Student: What is the starting design, and how does it sit on its target?

The target, FK506-binding protein 1 from leotiomyceta: MGVEKTIITQGSGPSPQVGQKVTMEYTGWLQKEDGTKGDQFDTSVGRGDFVVNIGVGQVIKGWDEGVTQMKLGEKATLHISPDYGYGPRGFPGAIPPNSTLIFDVELKKIG

The starting nanobody: QVQLVESGGGLVQPGRSLRLSCAASGYNISSRSVAWYRQAPGKQRELVASISMGGSTYYADSVKGRFTISRDNGKNTVYLQMNSLKPEDTAVYYCNVLLFDYWGQGTQVTVSS

Backbone model:
């Protein structure tokens, strides 16, 4: 249960502190039963980077815990259990109830 | 900071129309998944409508055919057009964006004779 991070590309800089502004590129998929990426439900690619204060409940729990473990410049995959995502409510039209989510993320900037 | 501001509510008679707006600042909601929820007194917040990244829409059964969700990416705004309003539609209406996990004050809609 929770979030599991797998590094795609190592970063070399610091990790964001709780409350710091981060600039992220990401793509999100629903996880299929076999554990692989299913339908894409969201992406920042082509729409401008995602800017948020991390670790403070402004985003889903899986991001707050997963992104604070990343280093500047890191690309990673986050596997996020439903209770760290959208739980039994989902996000209707995009994320069904009790969905496990897969995000590919890049920490592009801190501050 | 990211801010979402709901507006467009009011007091109207049954059968009339209102258009709600969800305006974003500090964040680009273009082609993001956005949802409208409502909460009537003494009830839990319930989904009304959503529009996905790709433009697909979803509506609660109680509003299907009467409400239309749309967006204007040039104005960084999402709309809820509410036609044929009924007393049962009386509630505070909130917008929410996928990935963000907080709620504003909403906009009051009251439908009564």
């Amino acid at each position: 249960m929770g979030v599991e991070k797998t590094i795609i590309t190592q970063g070399s800089g610091p990790s964001p502190q709780v409350g710091q502004k981060v600039t992220m590129e990401y793509t999100g998929w629903l996880q299929k039963e076999d554990g692989t990426k299913g339908d894409q439900f969201d992406t920042s690619v082509g729409r401008g980077d995602f800017v948020v204060n991390i670790g403070v409940g402004q985003v889903i729990k899986g991001w707050d815990e997963g992104v604070t473990q990343m280093k500047l410049g890191e690309k990673a995959t986050l596997h996020i259990s439903p209770d760290y995502g959208y739980g039994p409510r989902g996000f209707p039209g995009a994320i069904p109830p009790n969905s496990t989510l897969i995000f590919d993320v890049e920490l592009k900037k801190i501050g | 900071q990211v801010q979402l501001v709901e507006s467009g509510g009011g007091l109207v008679q049954p059968g009339r129309s209102l258009r709600l707006s969800c305006a974003a600042s500090g964040y680009n909601i273009s082609s993001r998944s956005v949802a409208w929820y409502r909460q009537a007194p003494g009830k839990q917040r319930e989904l009304v409508a959503s529009i996905s990244m790709g433009g697909s829409t979803y509506y609660a059964d109680s509003v299907k055919g009467r409400f239309t969700i749309s967006r204007d990416n040039g104005k960084n705004t999402v709309y809820l057009q509410m036609n044929s309003l009924k007393p049962e539609d009386t509630a505070v209406y909130y917008c929410n964006v996928l990935l963000f996990d907080y709620w504003g004050q909403g906009t009051q809609v009251t439908v009564s004779s």

Tutor: The binder's CDR3 reaches into a hydrophobic pocket lined by target Y26, F50, I60, W63 and F103. Its CDR1 meets target D42 and R47, while CDR2 lies by the target loop carrying F91 and P92. Numbering is sequential along each chain, with no antibody scheme. Every structure and binding effect here is a computed prediction, not a measurement. Each trial mutates the template, meaning the best binder so far.

Student: The first trial pairs S30R with L98Q. Binder S30 has no steady contact, while L98 rests against target F41, D42, Y86, F91 and I95. What happens?

Tutor: The pair is computed to be strongly unfavorable, and no reliable pose emerges. A polar glutamine may suit that largely aromatic patch poorly, though the arginine could contribute.

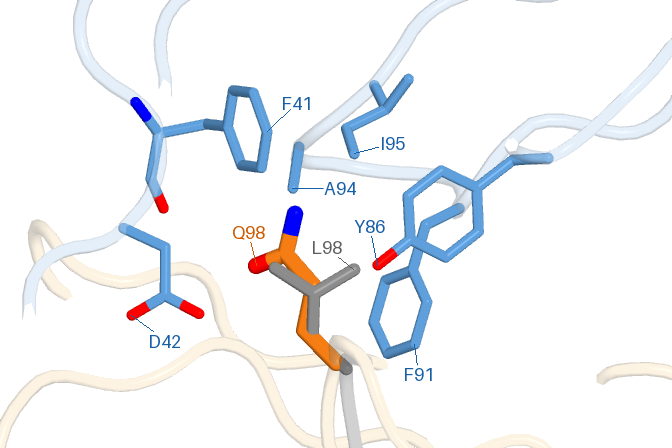
L98Q near target F41, Y86 and F91, with the old side chain gray, the new one orange and target residues blue. Here and below, any dashes link polar atoms that lie close in one sampled model; some don't hold up in repeat predictions, and the text doesn't count them.

Student: What about S52N with D101S? S52 grazes target G93, and D101 lies against target V59 and shares a backbone hydrogen bond with target Q58.

Tutor: The modelled interaction gets stronger, so this becomes the template. N52 hydrogen-bonds to the backbone of target G93. S101 keeps the old contacts and adds hydrogen bonds to the backbone of target V59 and I60. Both mutations plausibly help by satisfying exposed backbone groups.

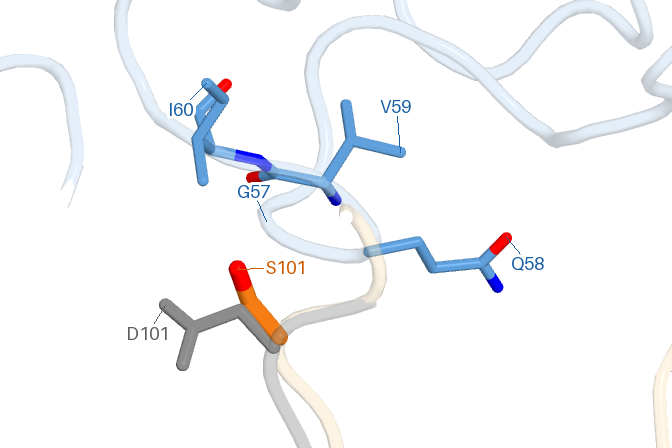
D101S beside target Q58, V59 and I60.

Student: Next come V34I and L99W. V34 just brushes target F91. L99 sits among target Y26, F50, I60 and W63, its backbone hydrogen-bonded to target I60 and Y86.

Tutor: Together they are predicted to be very harmful, leaving no trustworthy pose. Tryptophan may be too bulky for the pocket, but V34I could also disturb the binder's core.

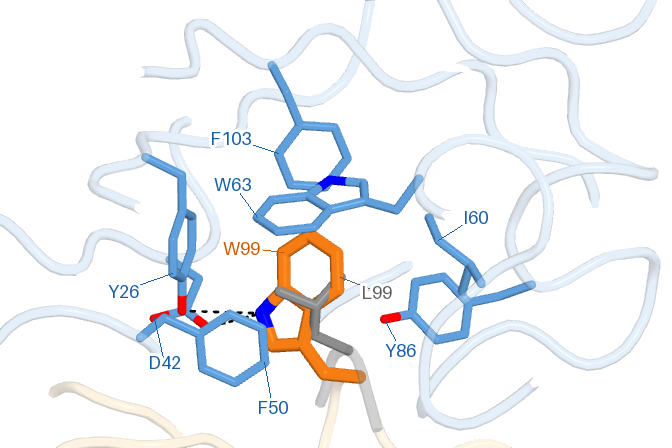
L99W among target Y26, F50, I60 and W63.

Student: And L99Y at that pocket position, with Y27F, where the tyrosine leans on target F50?

Tutor: The modelled interaction gets much weaker, and the binder cannot be placed with confidence. Y27F only removes a hydroxyl, so the likelier culprit is fitting a rigid ring into leucine's space.

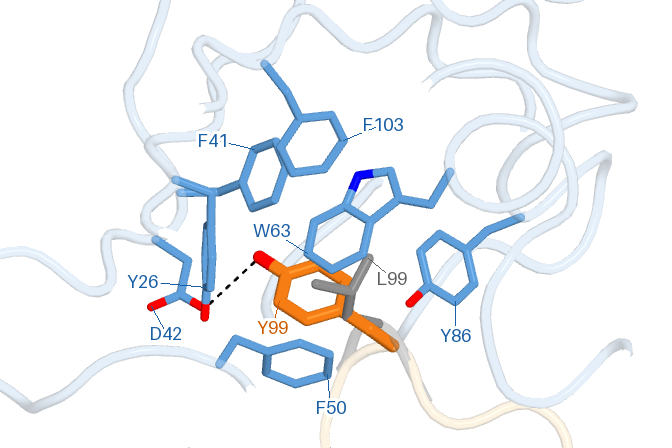
L99Y near target Y26, W63 and F103.

Student: Suppose we take N52K and S101D. N52 bonds to the backbone of target G93, and S101 to that of target Q58, V59 and I60.

Tutor: That is computed to be unfavorable. K52 still reaches target G93, and binder R32 gains a bond to the backbone of target G48, but D101 loses the bonds to target V59 and I60. The loss of serine's hydroxyl probably matters, since aspartate cannot donate a hydrogen bond.

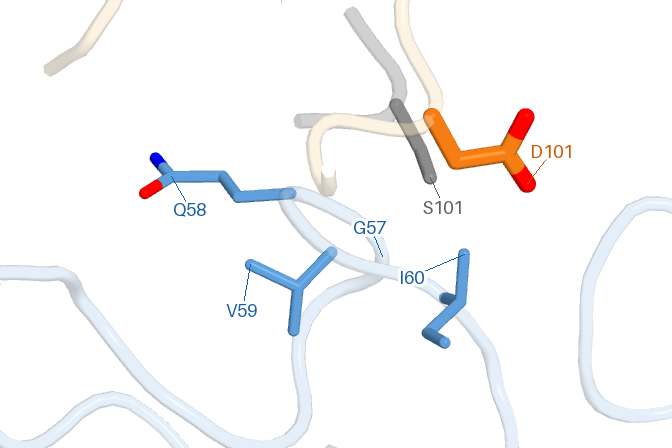
S101D alongside target Q58, V59 and I60.

Student: How about S33A and L98V? S33 touches target F91, and L98 spans target F41, D42, Y86, F91 and I95.

Tutor: They are predicted to be helpful, and both enter the template. A33 stays on target F91, and V98 gives up only target I95. Binder N52 now touches target A94, and binder L99 reaches target V59. Alanine may suit the aromatic face better, or the shorter valine may let CDR3 settle in.

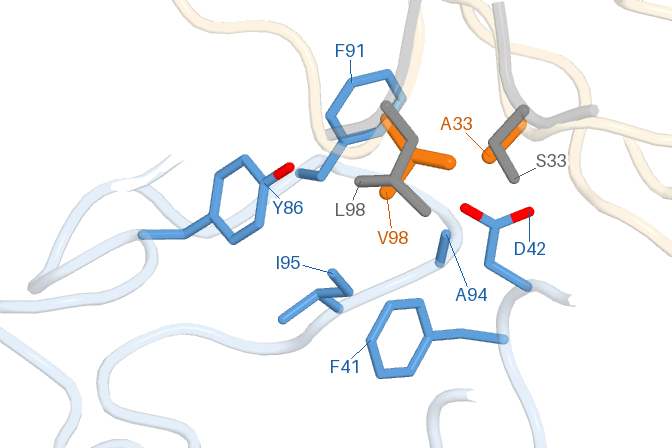
L98V and S33A with target F41, Y86, F91 and I95.

Student: What of Y27Q with L99W? In this template, Y27 hydrogen-bonds to target Y26 and touches target F50, while L99's pocket contacts include target V59 and F103.

Tutor: The modelled interaction weakens sharply. Q27 keeps target F50 and trades its bond to Y26 for one to the backbone of target V51. W99 hydrogen-bonds to target Y26 and D42 but loses V59, I60, W63 and F103, and binder S101 also lets go of target I60. The ring apparently cannot seat as leucine does, and new polar contacts do not compensate.

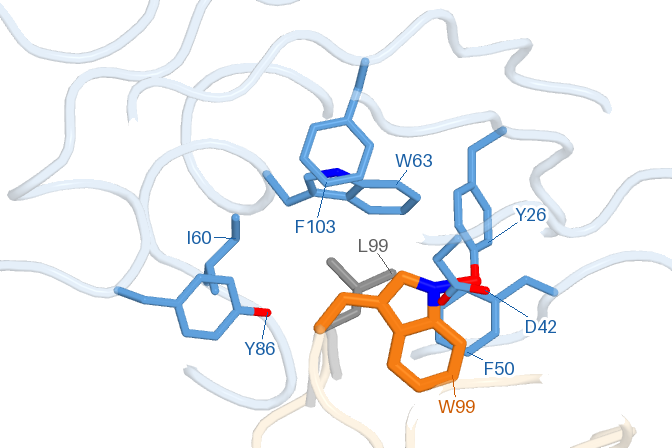
L99W with target Y26, D42, I60 and W63.

Student: Then there is M53Q with L99K. M53 lies along target Q40, F41 and D42, and L99 occupies the pocket.

Tutor: This is computed to be highly unfavorable, with no dependable pose. Burying lysine's charge among hydrophobic side chains is probably costly, and that obscures any effect of Q53.

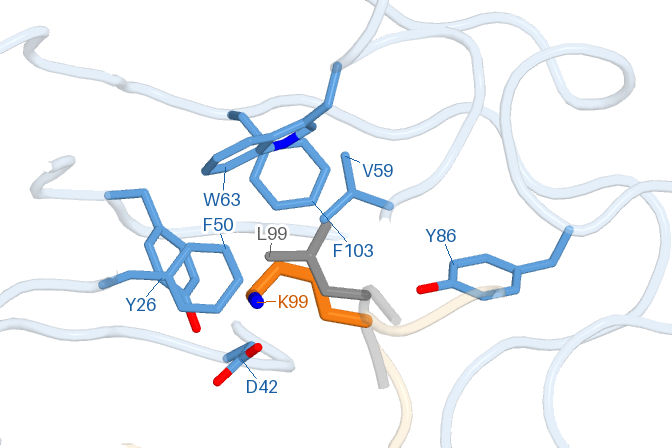
L99K amid target Y26, V59, W63 and F103.

Student: And R32K with V98L? R32 hydrogen-bonds to target Y26 and forms a salt bridge with target D42. V98 touches target F41, D42, Y86 and F91.

Tutor: The combination is predicted to be harmful. K32 keeps arginine's contacts and bonds to the backbone of target T43, but sits near the like charge of target R47. L98 regains target I95 while binder L99 loses target V59. Either repulsion or a shifted CDR3 could be responsible.

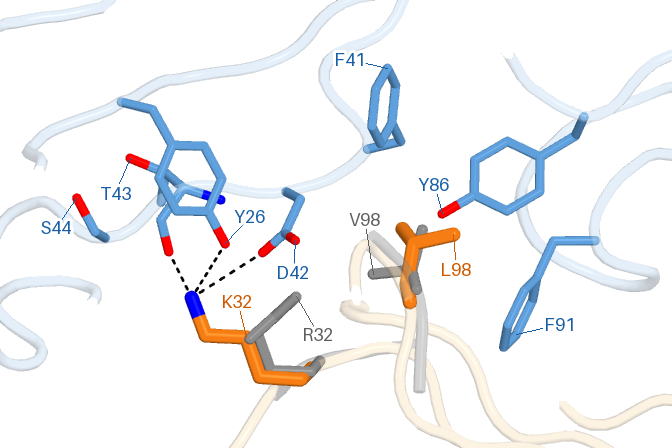
V98L and R32K near target Y26, D42, T43 and F91.

Student: What happens with S30A and L99Y? S30's backbone now hydrogen-bonds to target R47, and L99 fills the pocket.

Tutor: A much weaker interaction is modelled, without a convincing pose. Alanine retains the backbone group that makes that bond, so suspicion falls mainly on the tyrosine.

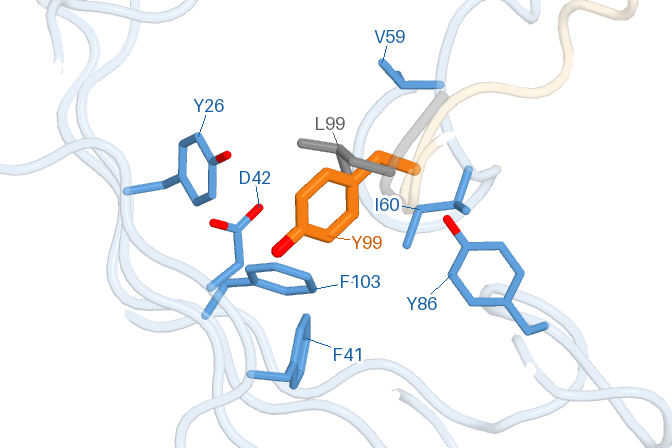
L99Y near target Y26, I60, Y86 and F103.

Student: Consider S31D and S101Y. S31 hardly meets target R47, whereas S101 bonds along the backbone of target Q58 to I60.

Tutor: These are computed to be unfavorable. D31 forms no salt bridge and still only grazes target R47. Y101 keeps its backbone bond to target Q58 and rests on V59, but serine's other bonds vanish, as does binder L99's bond to target I60. The large ring may nudge CDR3 away.

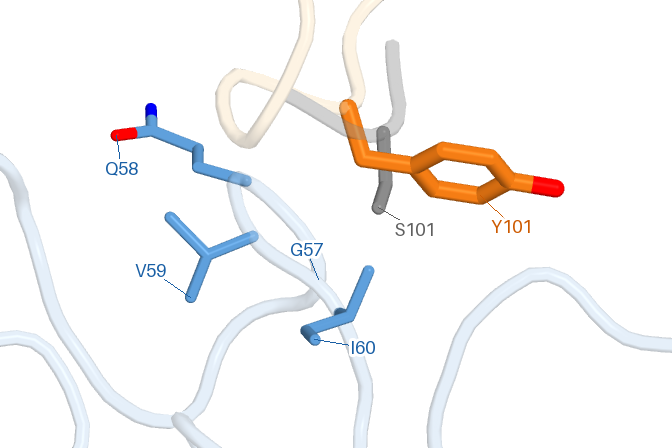
S101Y next to target Q58, V59 and I60.

Student: How do V98P and S101D fare? V98 covers target F41, D42, Y86 and F91, and S101 has those same backbone partners.

Tutor: The modelled interaction gets weaker. P98 retains only target F91, and D101 again lacks the bonds to target V59 and I60. Binder V2 picks up target F50 and binder F100 picks up target V52, but that seems too little to offset the losses.

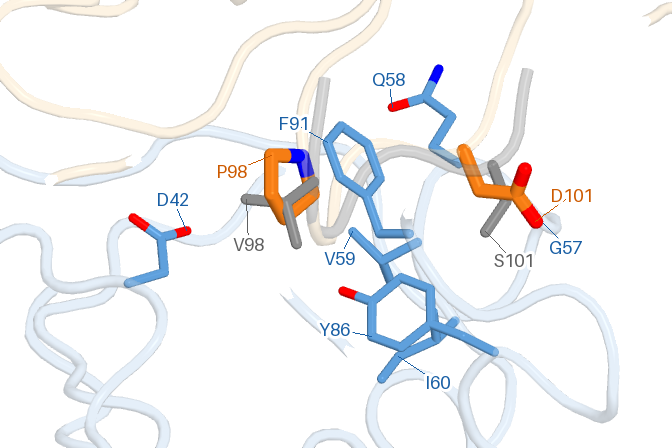
V98P and S101D with target Q58, V59, Y86 and F91.

Student: What about M53N, at the methionine against target Q40 to D42, with V98R, at the valine on the aromatic patch?

Tutor: The pair is predicted to be severely harmful, and no pose is credible. Arginine is probably too long and polar there, even with target D42 nearby. Shortening residue 53 may cost packing too.

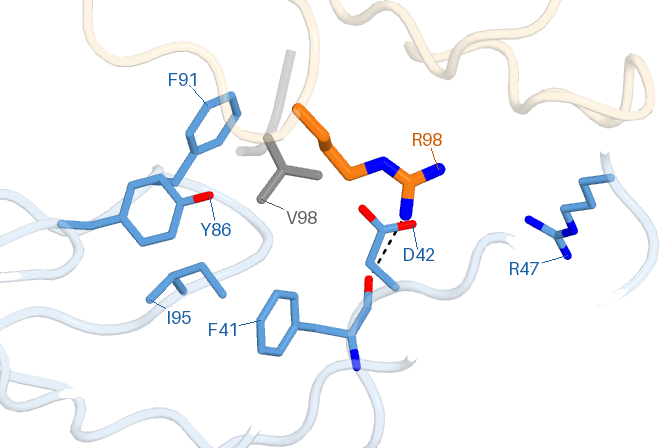
V98R near target F41, D42, Y86 and F91.

Student: Now R32Y and L99Q, replacing the partner of target Y26 and D42 and the leucine in the pocket?

Tutor: They are computed to be very unfavorable, with no reliable placement. Glutamine is near leucine's size, so the pocket may reject its polarity. However, tyrosine cannot make the salt bridge, which confounds that reading.

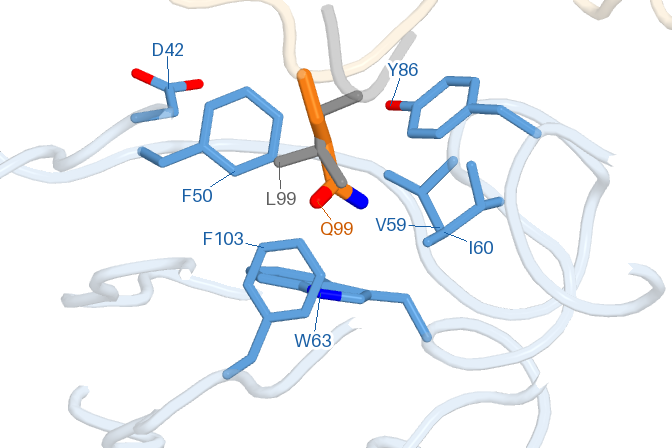
L99Q among target F50, V59, I60 and W63.

Student: And R32T with L99Y, giving up the same salt bridge and pocket residue?

Tutor: Again the modelled interaction is far weaker and the pose uncertain. Every design with L99Y has fared this way, so we learn little about threonine.

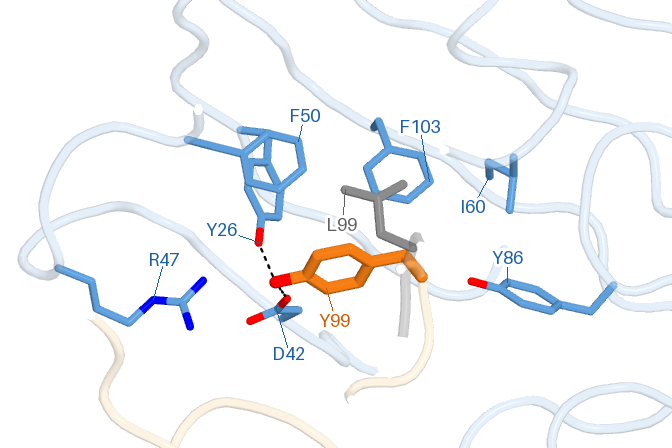
L99Y with target Y26, F50, I60 and F103.

Student: What does S31N do with R32K? S31 skims target R47, and R32 engages target Y26 and D42.

Tutor: This pair is predicted to be helpful and is carried into the template. N31 has no steady contact. K32 keeps the hydrogen bond and salt bridge, and lies against target R47 despite their like charges. The contacts do not clearly explain the gain. They do show lysine can serve here, which makes V98L the likelier problem in the earlier pairing.

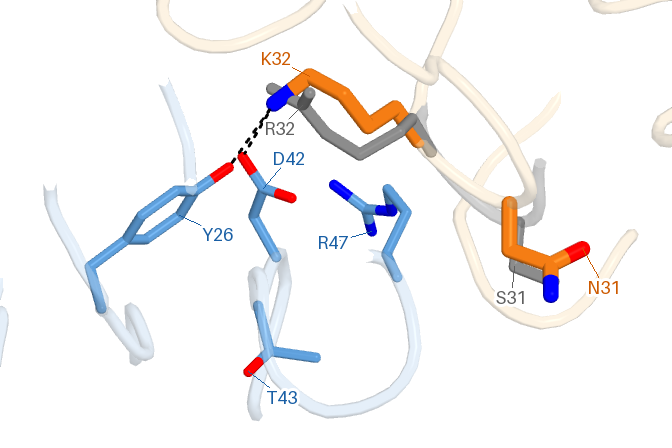
R32K and S31N beside target Y26, D42 and R47.

Student: Next are Y27G and M53F. Y27 rests on target F50, and M53 on target Q40, F41 and D42.

Tutor: The result is computed to be unfavorable. G27 makes no lasting contact, and F53 exchanges target D42 for T43. Binder K32 stops packing against target R47, though binder Q1 gains a hydrogen bond to target Q58. Glycine may both uncover F50 and loosen CDR1, but F53 could share the blame.

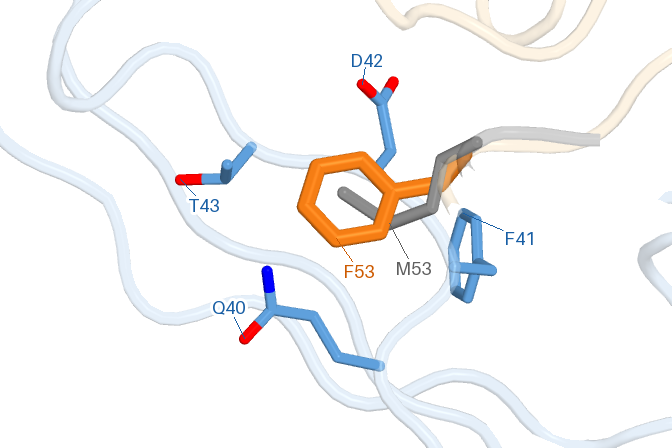
M53F near target Q40, F41, D42 and T43.

Student: And N28F with S50T? N28 lies against target R47, and S50 hydrogen-bonds to the backbone of target P92.

Tutor: The modelled interaction weakens. T50 keeps its bond and adds packing on target F91, P92 and G93, but F28 scarcely reaches target R47. Binder K32 also leaves R47, and binder N52 leaves target A94. The added bulk may displace neighboring residues.

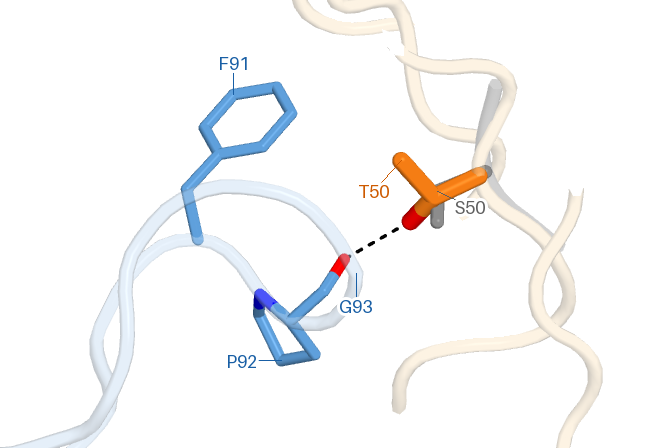
S50T against target F91, P92 and G93.

Student: Which design comes out best overall?

Tutor: The template carrying S31N, R32K, S33A, S52N, L98V and D101S. Its modelled interaction is far stronger than the starting design's, and its interface is predicted with confidence.

Its sequence: QVQLVESGGGLVQPGRSLRLSCAASGYNISNKAVAWYRQAPGKQRELVASINMGGSTYYADSVKGRFTISRDNGKNTVYLQMNSLKPEDTAVYYCNVVLFSYWGQGTQVTVSS

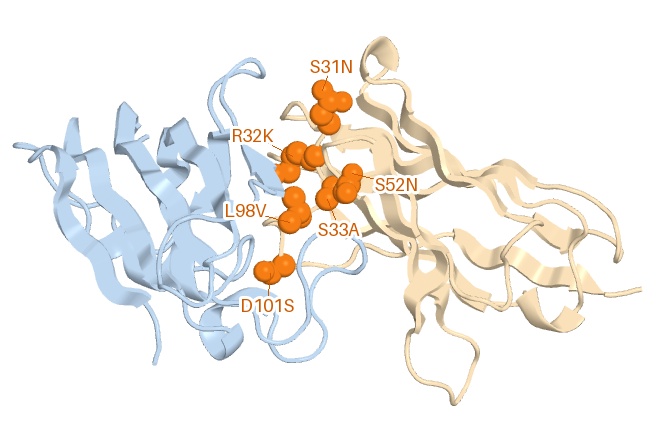
The whole final complex, with the target pale blue, the binder pale orange and side chains that differ from the start as orange spheres.

Student: So what does this target want from a binder?

Tutor: Mutations came in pairs, so individual roles are inferred. The predictions favor leucine at binder position 99, seated among target Y26, F50, V59, I60, W63 and F103, with its backbone bonded to target I60 and Y86. Beside it, they favor a compact valine at 98 on the aromatic patch and a small hydrogen-bond donor, serine, at 101 against the target backbone.

Around that core, they favor a positive residue at binder 32 for target D42, tyrosine at 27 on target F50, and methionine at 53 along target Q40 to D42. The target loop from F91 to A94 suits binder A33 for packing, with S50 and N52 for backbone hydrogen bonds.

They argue against large rings, charges or polar amides at binder 99, against arginine, glutamine or proline at 98, and against aspartate or tyrosine at 101. Extra contacts around the rim are not predicted to make up for a poorly seated CDR3.